# Fitting an antibody Fv to a DUF3253 protein

The starting design is an antibody Fv, a VH domain paired with a VL domain, and it has no reliably modelled position on its target. That target is a DUF3253 domain-containing protein from Pseudomonadota, and the sequence used may be just one domain of it. Every structure and every effect on binding described here is computed, not measured.

Target sequence: MIDSDPIDRISAAIMDYLAIRPQAADSLEGIHHWWINWAGQEAPLEMTQLALESLAAKGQLQVRLLAGREIWSRAPAKQG

Starting design: VH: EVQLQQSGPVLVKPGASVKISCKASGYDFTILAMHWVRQSNGKSLEWIGRIFRLSGATSYKHNFKDKASLTVDKSSSTAYMELHSLTSEDSAVYYCAREGLQYWGQGTTLTVSS VL: QAVVTQESALTTSPGETVTLTCRSSTGAVTYGSDANWVQEKPDHLFTGLIAGTSYRAPGVPARFSGSLIGDKAALTITGAQTEDEAIYFCALDYNTTAVFGGGTKLTVL

In silico complex, binder last:
């Protein structure tokens, strides 16, 4: 498997965080700043958003509109 | 004030394609997905699919996978649904609705002549 | 493929409490499976009332509430009013897809 896409690396970091903390949920900004270790190489917020959208389209994350904010979390077991 | 303004009614012949637009305004262009739904005469609502506004990533109900193509234009805050290979069974009112389903477009009536 | 089932029609009177339900063919509705409630009034006027199973949309009257009751999602109208006569749709989120129920026609007499 070839792993050169920076969106794929951000996606992996998000899923690694959720592997340790499976009940975690946060906004885009929270995930960007607290779930990802940038090691001094912080990408634009937009890159984290692209990763979140990709993961949700694949069914790995869910996004919910809660009190006017998008909240991202691990997708539940598929029911349909 | 949040508004979703859809393109006007369309009358087409069988086999045609149409593109319906949904222009969003009145909110801080958040990352909320756009859903597309149709209502046929005397029937319940059918969910067609959704599109994320930044990436353009999509999900479709299985029976609409080859019928509908969803796109977005971020610069104009407009979502599009293209419907292909239309038949009279596709005649319906088509709606866009923002994630959370609080805000809906006014509907676009599609009539496919028989 | 999932089927979402709602009562086809309910009748209530002004001031009464009425509960509409929404059932998934795939199993119990849980808080991990979002339920959304949408009201349709004449001339195809659609308004979302409840998202995320229990979160009332801004501007929606407090008499509308969403919850889980047993294995179903529920919309409760506490103190129904004549203007609440409408069709109410439930939509259940199945991760990458969503399914609408058939809608409940609520009559307020």
């Amino acid at each position: 498997m070839i792993d050169s896409d920076p969106i794929d690396r951000i996606s992996a970091a998000i899923m690694d965080y959720l592997a340790i903390r499976p009940q975690a949920a946060d906004s885009l900004e929270g995930i960007h700043h607290w779930w990802i270790n940038w090691a001094g190489q912080e990408a634009p917020l937009e890159m984290t958003q692209l990763a979140l959208e990709s993961l949700a389209a694949k069914g790995q994350l869910q996004v919910r509109l809660l009190a006017g904010r998008e909240i991202w979390s691990r997708a539940p077991a598929k029911q349909g | 004030e949040v508004q979703l303004q859809q393109s006007g009614p369309v009358l087409v012949k069988p086999g045609a394609s149409v593109k319906i637009s949904c222009k969003a305004s009145g909110y801080d262009f958040t990352i909320l997905a756009m859903h597309w739904v149709r209502q046929s005469n005397g029937k319940s609502l059918e969910w067609i699919g959704r599109i994320f506004r930044l990436s353009g990533a999509t999900s479709y109900k299985h029976n609409f996978k080859d019928k509908a193509s969803l796109t977005v234009d971020k610069s104009s805050s407009t979502a599009y649904m293209e419907l292909h290979s239309l038949t009279s069974e596709d005649s319906a009112v088509y709606y866009c609705a923002r994630e959370g389903l609080q805000y809906w477009g006014q509907g676009t009536t599609l009539t496919v002549s028989s | 493929q999932a089927v979402v089932t709602q009562e086809s029609a309910l009748t209530t009177s002004p001031g009464e409490t009425v509960t509409l339900t929404c059932r998934s063919s795939t199993g119990a509705v849980t808080y991990g499976s979002d339920a959304n409630w949408v009201q349709e009034k004449p001339d195809h006027l659609f308004t979302g009332l409840i998202a995320g199973t229990s979160y009332r949309a801004p501007g929606v009257p407090a008499r509308f509430s969403g919850s889980l009751i047993g294995d179903k999602a529920a919309l409760t109208i506490t103190g129904a009013q004549t203007e609440d006569e409408a069709i109410y749709f439930c939509a259940l989120d199945y991760n990458t897809t969503a399914v609408f129920g058939g809608g409940t026609k609520l009559t307020v007499l």

Residues are numbered sequentially along each chain, without an antibody numbering scheme. Binder residues are labelled VH or VL, and unlabelled residues belong to the target. Each mutant is compared with the parent, the best design up to that point.

## The VL loops and VH CDR2

What happens with VL p.Ser33Gln in CDR1 and VL p.Tyr94Phe in CDR3? One lengthens a polar side chain and the other strips the hydroxyl from a ring. Without a dependable pose, neither old residue has an identifiable partner.

Result: predicted affinity falls, and the starting design remains the parent. The mutant has no settled pose either, so contacts cannot explain the drop.

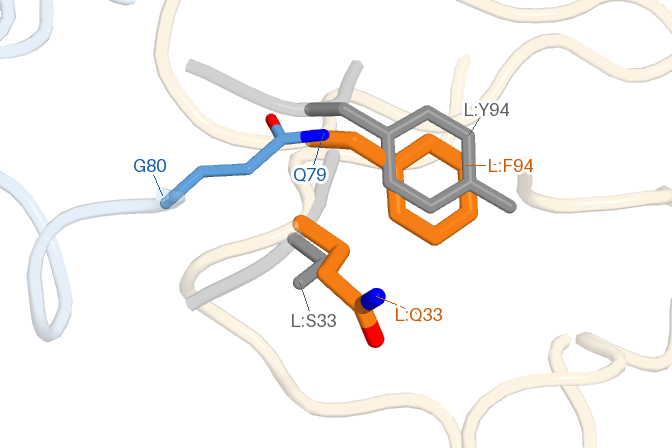
VL p.Tyr94Phe and VL p.Ser33Gln with target Gln79 and Gly80, where, as in every close-up, old side chains are gray, new ones orange and target residues blue. In every panel, a dashed line is a polar contact in that particular model; the text goes by what most predictions agree on, which may be fewer bonds.

How does the Fv respond to VL p.Tyr31Arg and VL p.Ser33Asn in CDR1, plus VL p.Tyr55Trp in CDR2? These add a positive charge, an amide and a larger ring at positions whose contacts are unknown.

Result: predicted affinity falls, and the edits are dropped. The placement is still uncertain, leaving no structural reason to offer.

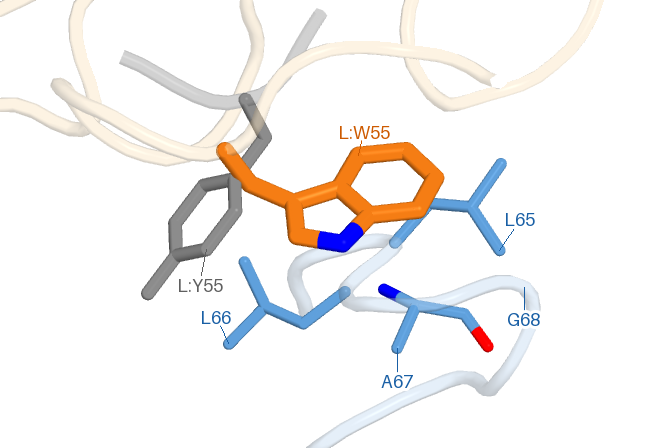
VL p.Tyr55Trp with target Leu65, Leu66, Ala67 and Gly68.

What about VH p.Leu54Thr in CDR2, together with VL p.Ser33Gln and VL p.Asp34Ser? A hydrophobic side chain shrinks, a polar one grows and a negative charge goes, again with no known partners.

Result: this mutant also falls in predicted affinity and is set aside. It yields no trustworthy interface to interpret.

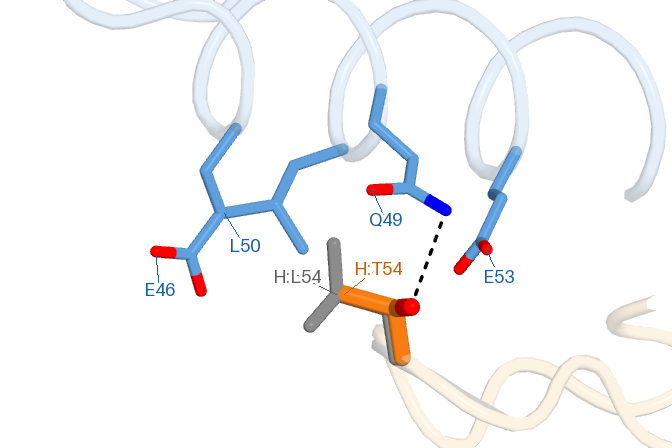
VH p.Leu54Thr with target Glu46, Gln49, Leu50 and Glu53.

## The two CDR1 loops

What if the negative charge in VL CDR1 moves two places, through VL p.Gly32Asp and VL p.Asp34Asn? Neither old residue has contacts that can be assigned.

Result: predicted affinity rises, a defined pose appears, and the mutant becomes the parent. VL Asp32 forms a salt bridge with Arg64, hydrogen bonds to Gln62 and rests against Pro76, while VL Asn34 lies against Arg64. Gln62 and Arg64 sit two apart on a strand, so their side chains share a face. A short carboxylate can plausibly serve both, though the two edits cannot be credited separately.

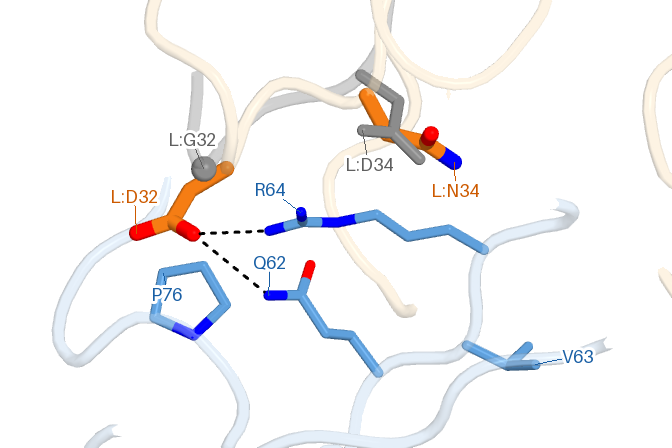
VL p.Gly32Asp and VL p.Asp34Asn with target Gln62, Val63, Arg64 and Pro76.

How do VH p.Ile31Ser and VL p.Tyr31Glu fare, one in each CDR1? In the parent, VH Ile31 only grazes Glu70, and VL Tyr31 only grazes Arg64.

Result: predicted affinity rises again, and both edits are kept. VL Glu31 makes a salt bridge with Arg64, while VH Ser31 brushes Gln49 and Glu70. The charge pair is a likely contributor, and replacing a greasy side chain beside polar target residues may help too.

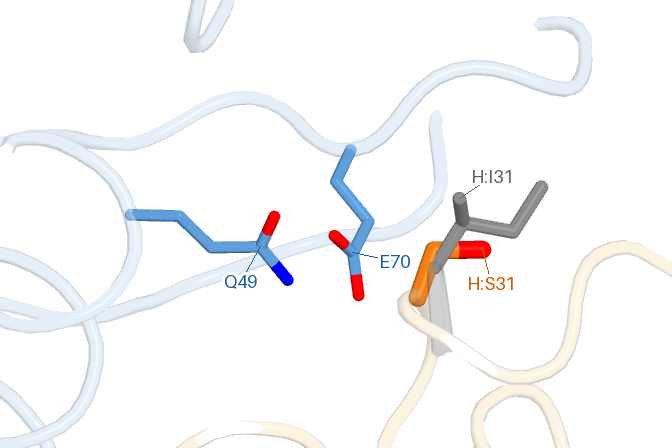
VH p.Ile31Ser with target Gln49 and Glu70.

What comes of three larger side chains, VH p.Leu32His, VL p.Asn34Gln and VL p.Thr96Phe? VH Leu32 leans on Glu70 and VL Asn34 on Arg64. VL Thr96, in CDR3, skims Ala56 to Gly59, where a target helix ends.

Result: predicted affinity falls sharply, so the parent stands. VH His32 makes only glancing contact with Leu65 and Glu70. Yet VL Gln34 stays against Arg64 and adds hydrogen bonds to Gln62 and the Val63 backbone, and VL Phe96 settles on Gly59. These contacts do not explain so large a loss, and they show that extra hydrogen bonds need not mean a better design.

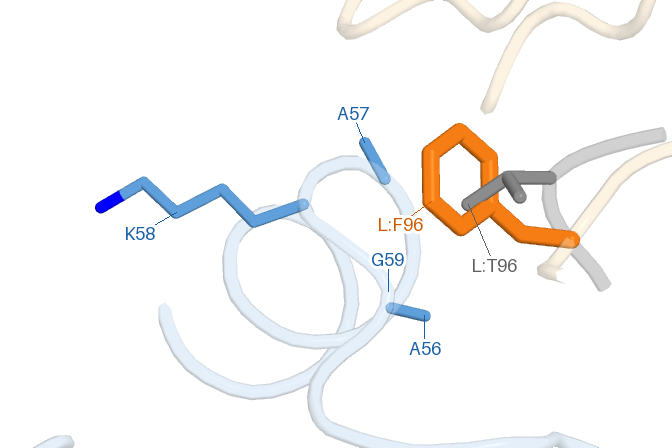
VL p.Thr96Phe with target Ala56, Ala57, Lys58 and Gly59.

## VH CDR3 and the margins of the interface

What do VH p.Arg53Thr in CDR2 and VH p.Gly100His in CDR3 do together? VH Arg53 just reaches Glu53 on the target helix. VH Gly100, with no side chain, has only faint contact with Leu65 on the strand.

Result: predicted affinity rises, making this the new parent. VH His100 lies against Arg64, Leu65 and Glu70 and hydrogen bonds to Glu70, whereas VH Thr53 has no lasting contact. VL Tyr55 also comes to rest on Leu65. Histidine offers both a flat surface and polar nitrogens, which probably suits this mixed patch. The gain comes even though VH Phe52 leaves Val63 and VH Glu99 now sits near the like-charged Glu70.

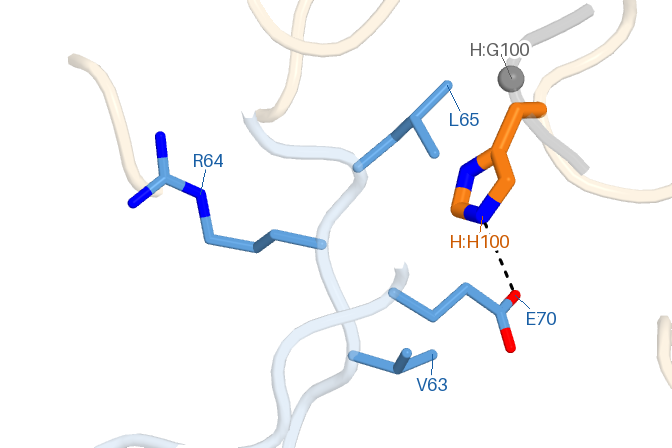
VH p.Gly100His with target Val63, Arg64, Leu65 and Glu70.

Do VH p.Asp28Thr in CDR1, VL p.Ala35Pro in CDR1 and VL p.Ala98Thr in CDR3 make a difference? None of the three old residues touches the target consistently.

Result: predicted affinity rises, and all three are carried forward. The new residues make no steady contact either, but others shift. The framework residue VL Ala51 meets Leu65. VL Asn95 gives up Gln62 and its hydrogen bonds to the Ala56 and Leu61 backbones, and instead nestles against Gly59 and bonds to its backbone. The effect is presumably indirect, perhaps through loop shape, since proline restricts the backbone.

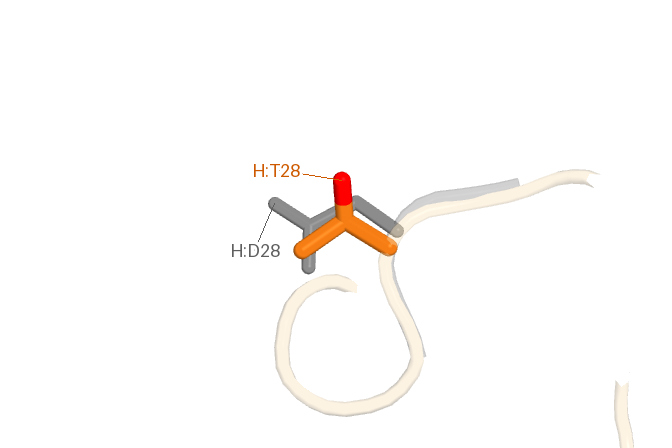
VH p.Asp28Thr, with no target residue near enough to be drawn.

## VL position 32 and the VH loops

How does the parent take VH p.Ser55Val and VH p.Ser59Pro in CDR2, with VL p.Asp32Asn? VH Ser55 sits against Glu53 and hydrogen bonds to it through both side chain and backbone. VH Ser59 brushes Ala57. VL Asp32 now hydrogen bonds to Gln62 and rests on Pro76.

Result: predicted affinity falls steeply, the pose becomes unreliable, and the edits are discarded. A branched valine might crowd the target helix, or proline might distort VH CDR2. With three edits and no dependable structure, these are only guesses.

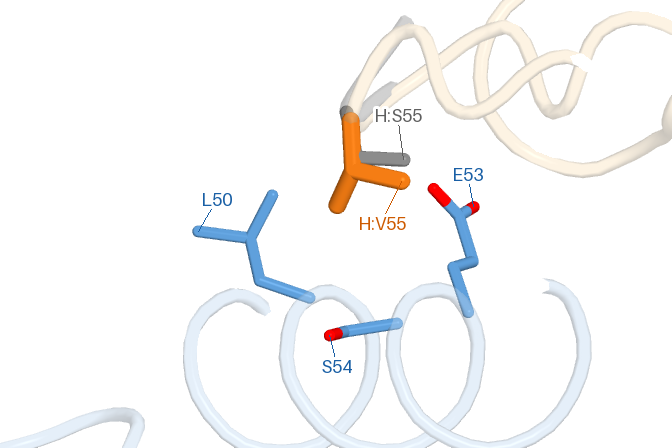
VH p.Ser55Val, with the mutant overlaid on the parent's pose, beside target Leu50, Glu53 and Ser54.

What follows from VH p.His100Asn and VL p.Asp32Glu? VH His100 spans Arg64, Leu65 and Glu70, with a hydrogen bond to the last, and VL Asp32 engages Gln62 and Pro76.

Result: there is a large fall in predicted affinity, and the parent is unchanged. VH Asn100 keeps only Leu65, and VL Glu32 only Pro76. VL Asn95 also loses its bond to Gly59, although VL Thr26 picks up Gln79. Asparagine probably cannot cover the surface that the ring does, and glutamate may be too long to meet Gln62 despite keeping the charge.

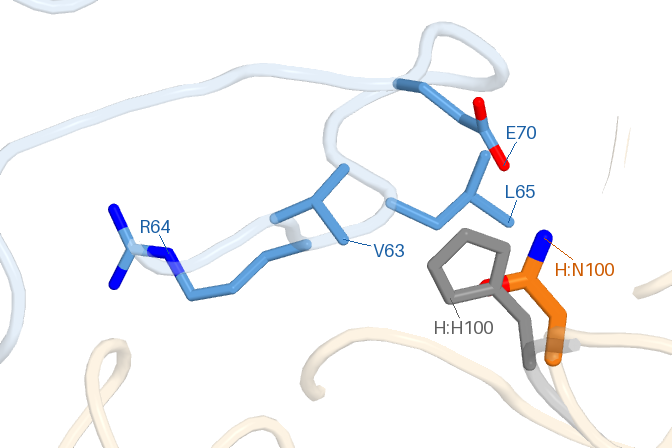
VH p.His100Asn with target Val63, Arg64, Leu65 and Glu70.

What happens when three side chains shrink, with VH p.Leu32Gly, VH p.Ser55Gly and VL p.Asp32Ser? VH Leu32 leans on Glu70, VH Ser55 bonds to Glu53, and VL Asp32 contacts Gln62 and Pro76.

Result: predicted affinity rises, and this mutant takes over as parent. Both glycines touch the helix only lightly, VH Gly32 at Gln49 and Glu53, and VH Gly55 at Leu50 and Glu53. VL Ser32 hydrogen bonds to Gln62 through its own backbone. Elsewhere, VH Arg50 gains a bond to the Ala56 backbone and VH His100 extends to Val63, while VH Phe52 leaves Ala57. Smaller residues may let the Fv seat more snugly. Evidently the design can do without both the VH Ser55 hydroxyl and the VL Asp32 charge.

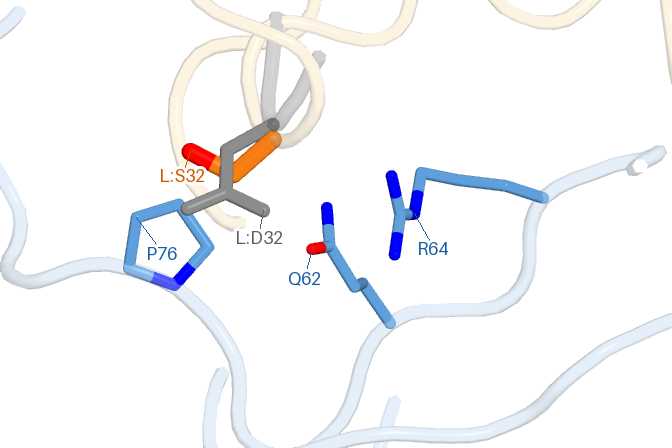
VL p.Asp32Ser with target Gln62, Arg64 and Pro76.

## The CDR3 loops

How do VH p.His100Tyr and VL p.Asn95Asp compare with the parent? VH His100 covers Val63, Arg64, Leu65 and Glu70. VL Asn95 lies against Gly59 and Lys78 and hydrogen bonds to the backbones of Gly59 and Pro76.

Result: predicted affinity falls, and neither edit is kept. VH Tyr100 retains Leu65 and the hydrogen bond to Glu70 but loses Val63 and Arg64. VL Asp95 gains a salt bridge with Lys78 and forfeits both backbone bonds, plausibly because a carboxylate cannot donate hydrogen bonds as an amide can. VH Arg50 and VL Ala51 lose their contacts too, while VH Phe52 regains Ala57. The new charge pair apparently does not cover the cost.

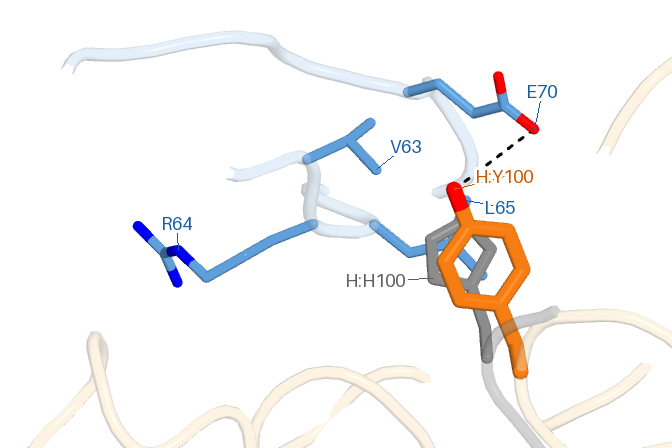
VH p.His100Tyr with target Val63, Arg64, Leu65 and Glu70.

What about VH p.Arg50Lys in CDR2 with VL p.Thr96Trp in CDR3? VH Arg50 hydrogen bonds to the Ala56 backbone, and VL Thr96 skims the same end of the helix.

Result: predicted affinity holds about level, and the parent is retained. VH Lys50 has no steady partner. VL Trp96 settles on Gly59, while VL Asn95 loses that residue and its bond to Pro76. In return, VH Phe52 and VH Ser59 engage Ala57, and VL Asp93 bonds to Gln62. Gains and losses seem to cancel, so bulk at VL 96 is not always costly.

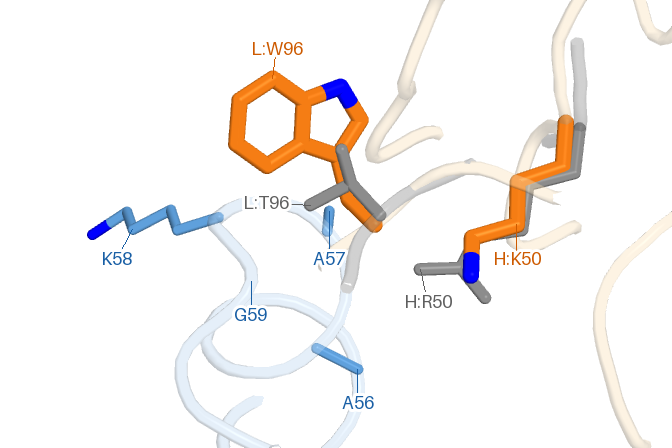
VL p.Thr96Trp and VH p.Arg50Lys with target Ala56, Ala57, Lys58 and Gly59.

## CDR1 of each chain and VH CDR2

What is the effect of VH p.Ser31Gly and VL p.Asn34Ser? VH Ser31 brushes Gln49, Glu53 and Glu70, and VL Asn34 lies against Arg64.

Result: predicted affinity falls, so both edits are left behind. VH Gly31 no longer reaches Glu70, and VL Ser34 only grazes Arg64. The backbone bonds from VH Thr30 to Gln49 and from VL Ser32 to Gln62 disappear, as does the close fit of VH His100 against Glu70. New contacts form on the helix, at Glu53 and Ala57, but they probably fail to offset a looser hold on the strands.

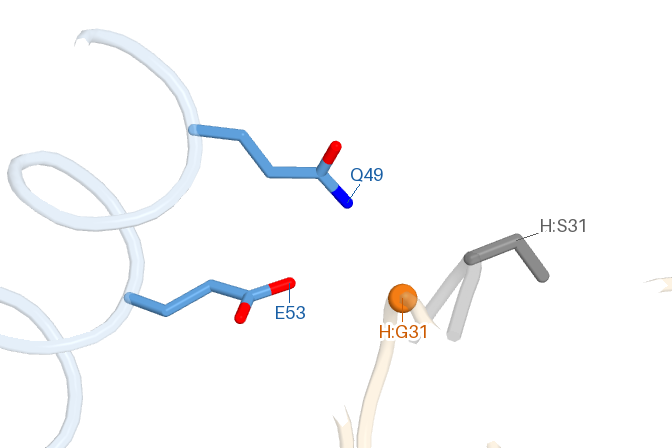
VH p.Ser31Gly with target Gln49 and Glu53.

How does the Fv fare with VH p.Ser59Tyr and VL p.Ser32Arg? VH Ser59 just touches Ala57, and VL Ser32 bonds to Gln62 through its backbone.

Result: predicted affinity falls, and the parent stays. VH Tyr59 gets no better purchase on Ala57. VL Arg32 keeps the backbone bond and adds hydrogen bonds to Gln62 and the Arg74 backbone, but it brings a positive charge close to Arg64. VL Thr96 moves onto Gly59 as VL Asn95 lets go of Gly59 and Pro76. Repulsion from Arg64 is a plausible cause, though it is not tested alone.

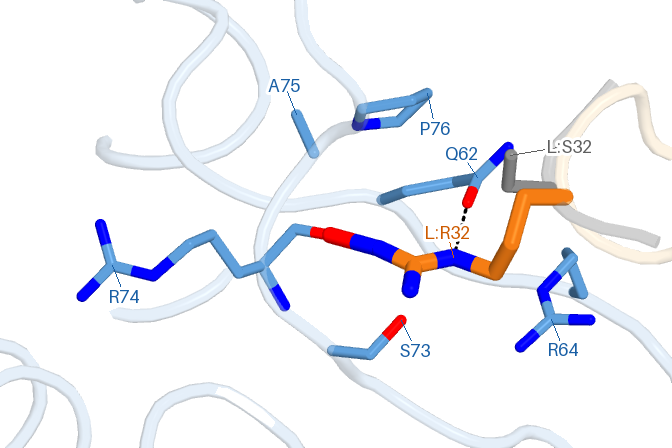
VL p.Ser32Arg with target Gln62, Arg64, Ser73, Arg74, Ala75 and Pro76.

## The whole interface

The best design is the mutant that introduced VH Gly32, VH Gly55 and VL Ser32. It also inherits Thr28, Ser31, Thr53 and His100 in VH, and Glu31, Asn34, Pro35 and Thr98 in VL. Its predicted affinity is far above that of the starting design, and its interface is modelled with confidence.

Final design: VH: EVQLQQSGPVLVKPGASVKISCKASGYTFTSGAMHWVRQSNGKSLEWIGRIFTLGGATSYKHNFKDKASLTVDKSSSTAYMELHSLTSEDSAVYYCAREHLQYWGQGTTLTVSS VL: QAVVTQESALTTSPGETVTLTCRSSTGAVTESSNPNWVQEKPDHLFTGLIAGTSYRAPGVPARFSGSLIGDKAALTITGAQTEDEAIYFCALDYNTTTVFGGGTKLTVL

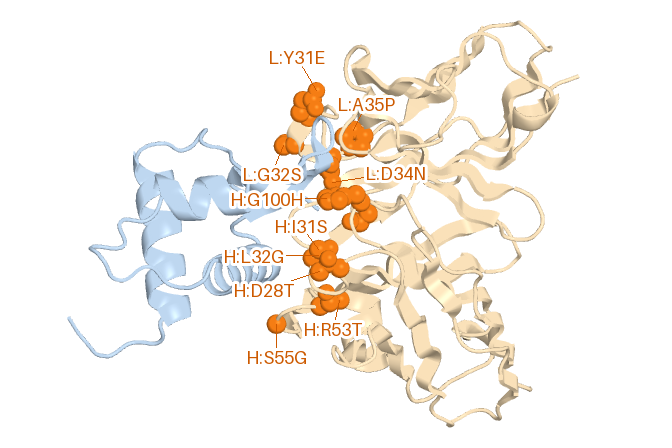
The whole final complex, with the target pale blue, the binder pale orange and side chains that differ from the start as orange spheres.

What does this target want from a binder? Every mutant combines edits, so preferences at single positions are inferences. Along the strand from Gln62 to Leu65, the predictions favor histidine at VH 100, covering Val63 to Leu65 and hydrogen bonding to nearby Glu70. Around Arg64 they favor glutamate at VL 31, asparagine at VL 34 and a short residue, such as serine, at VL 32. In the final model, VL Glu31 and VL Ser32 bond through their backbones to Arg64 and Gln62, respectively. VL Ala51 and VL Tyr55 supply nonpolar surface for Leu65.

On the helix, the favored design sets hydrophobic VH Leu54 against Glu46, Gln49 and Leu50, and aromatic VH Phe52 against Glu53 and Ala56, with glycines at VH 32 and VH 55 leaving room. VH Thr30 and VH Arg50 add hydrogen bonds to Gln49 and Ala56. At the target's loops, the amide of VL Asn95 links the Gly59 and Pro76 backbones, and VL Tyr94 rests on Gly80.

The predictions lean against positive charge near Arg64, long side chains at VL 32, asparagine or tyrosine at VH 100, serine or glutamine at VL 34, and trading the VL Asn95 backbone bonds for a salt bridge.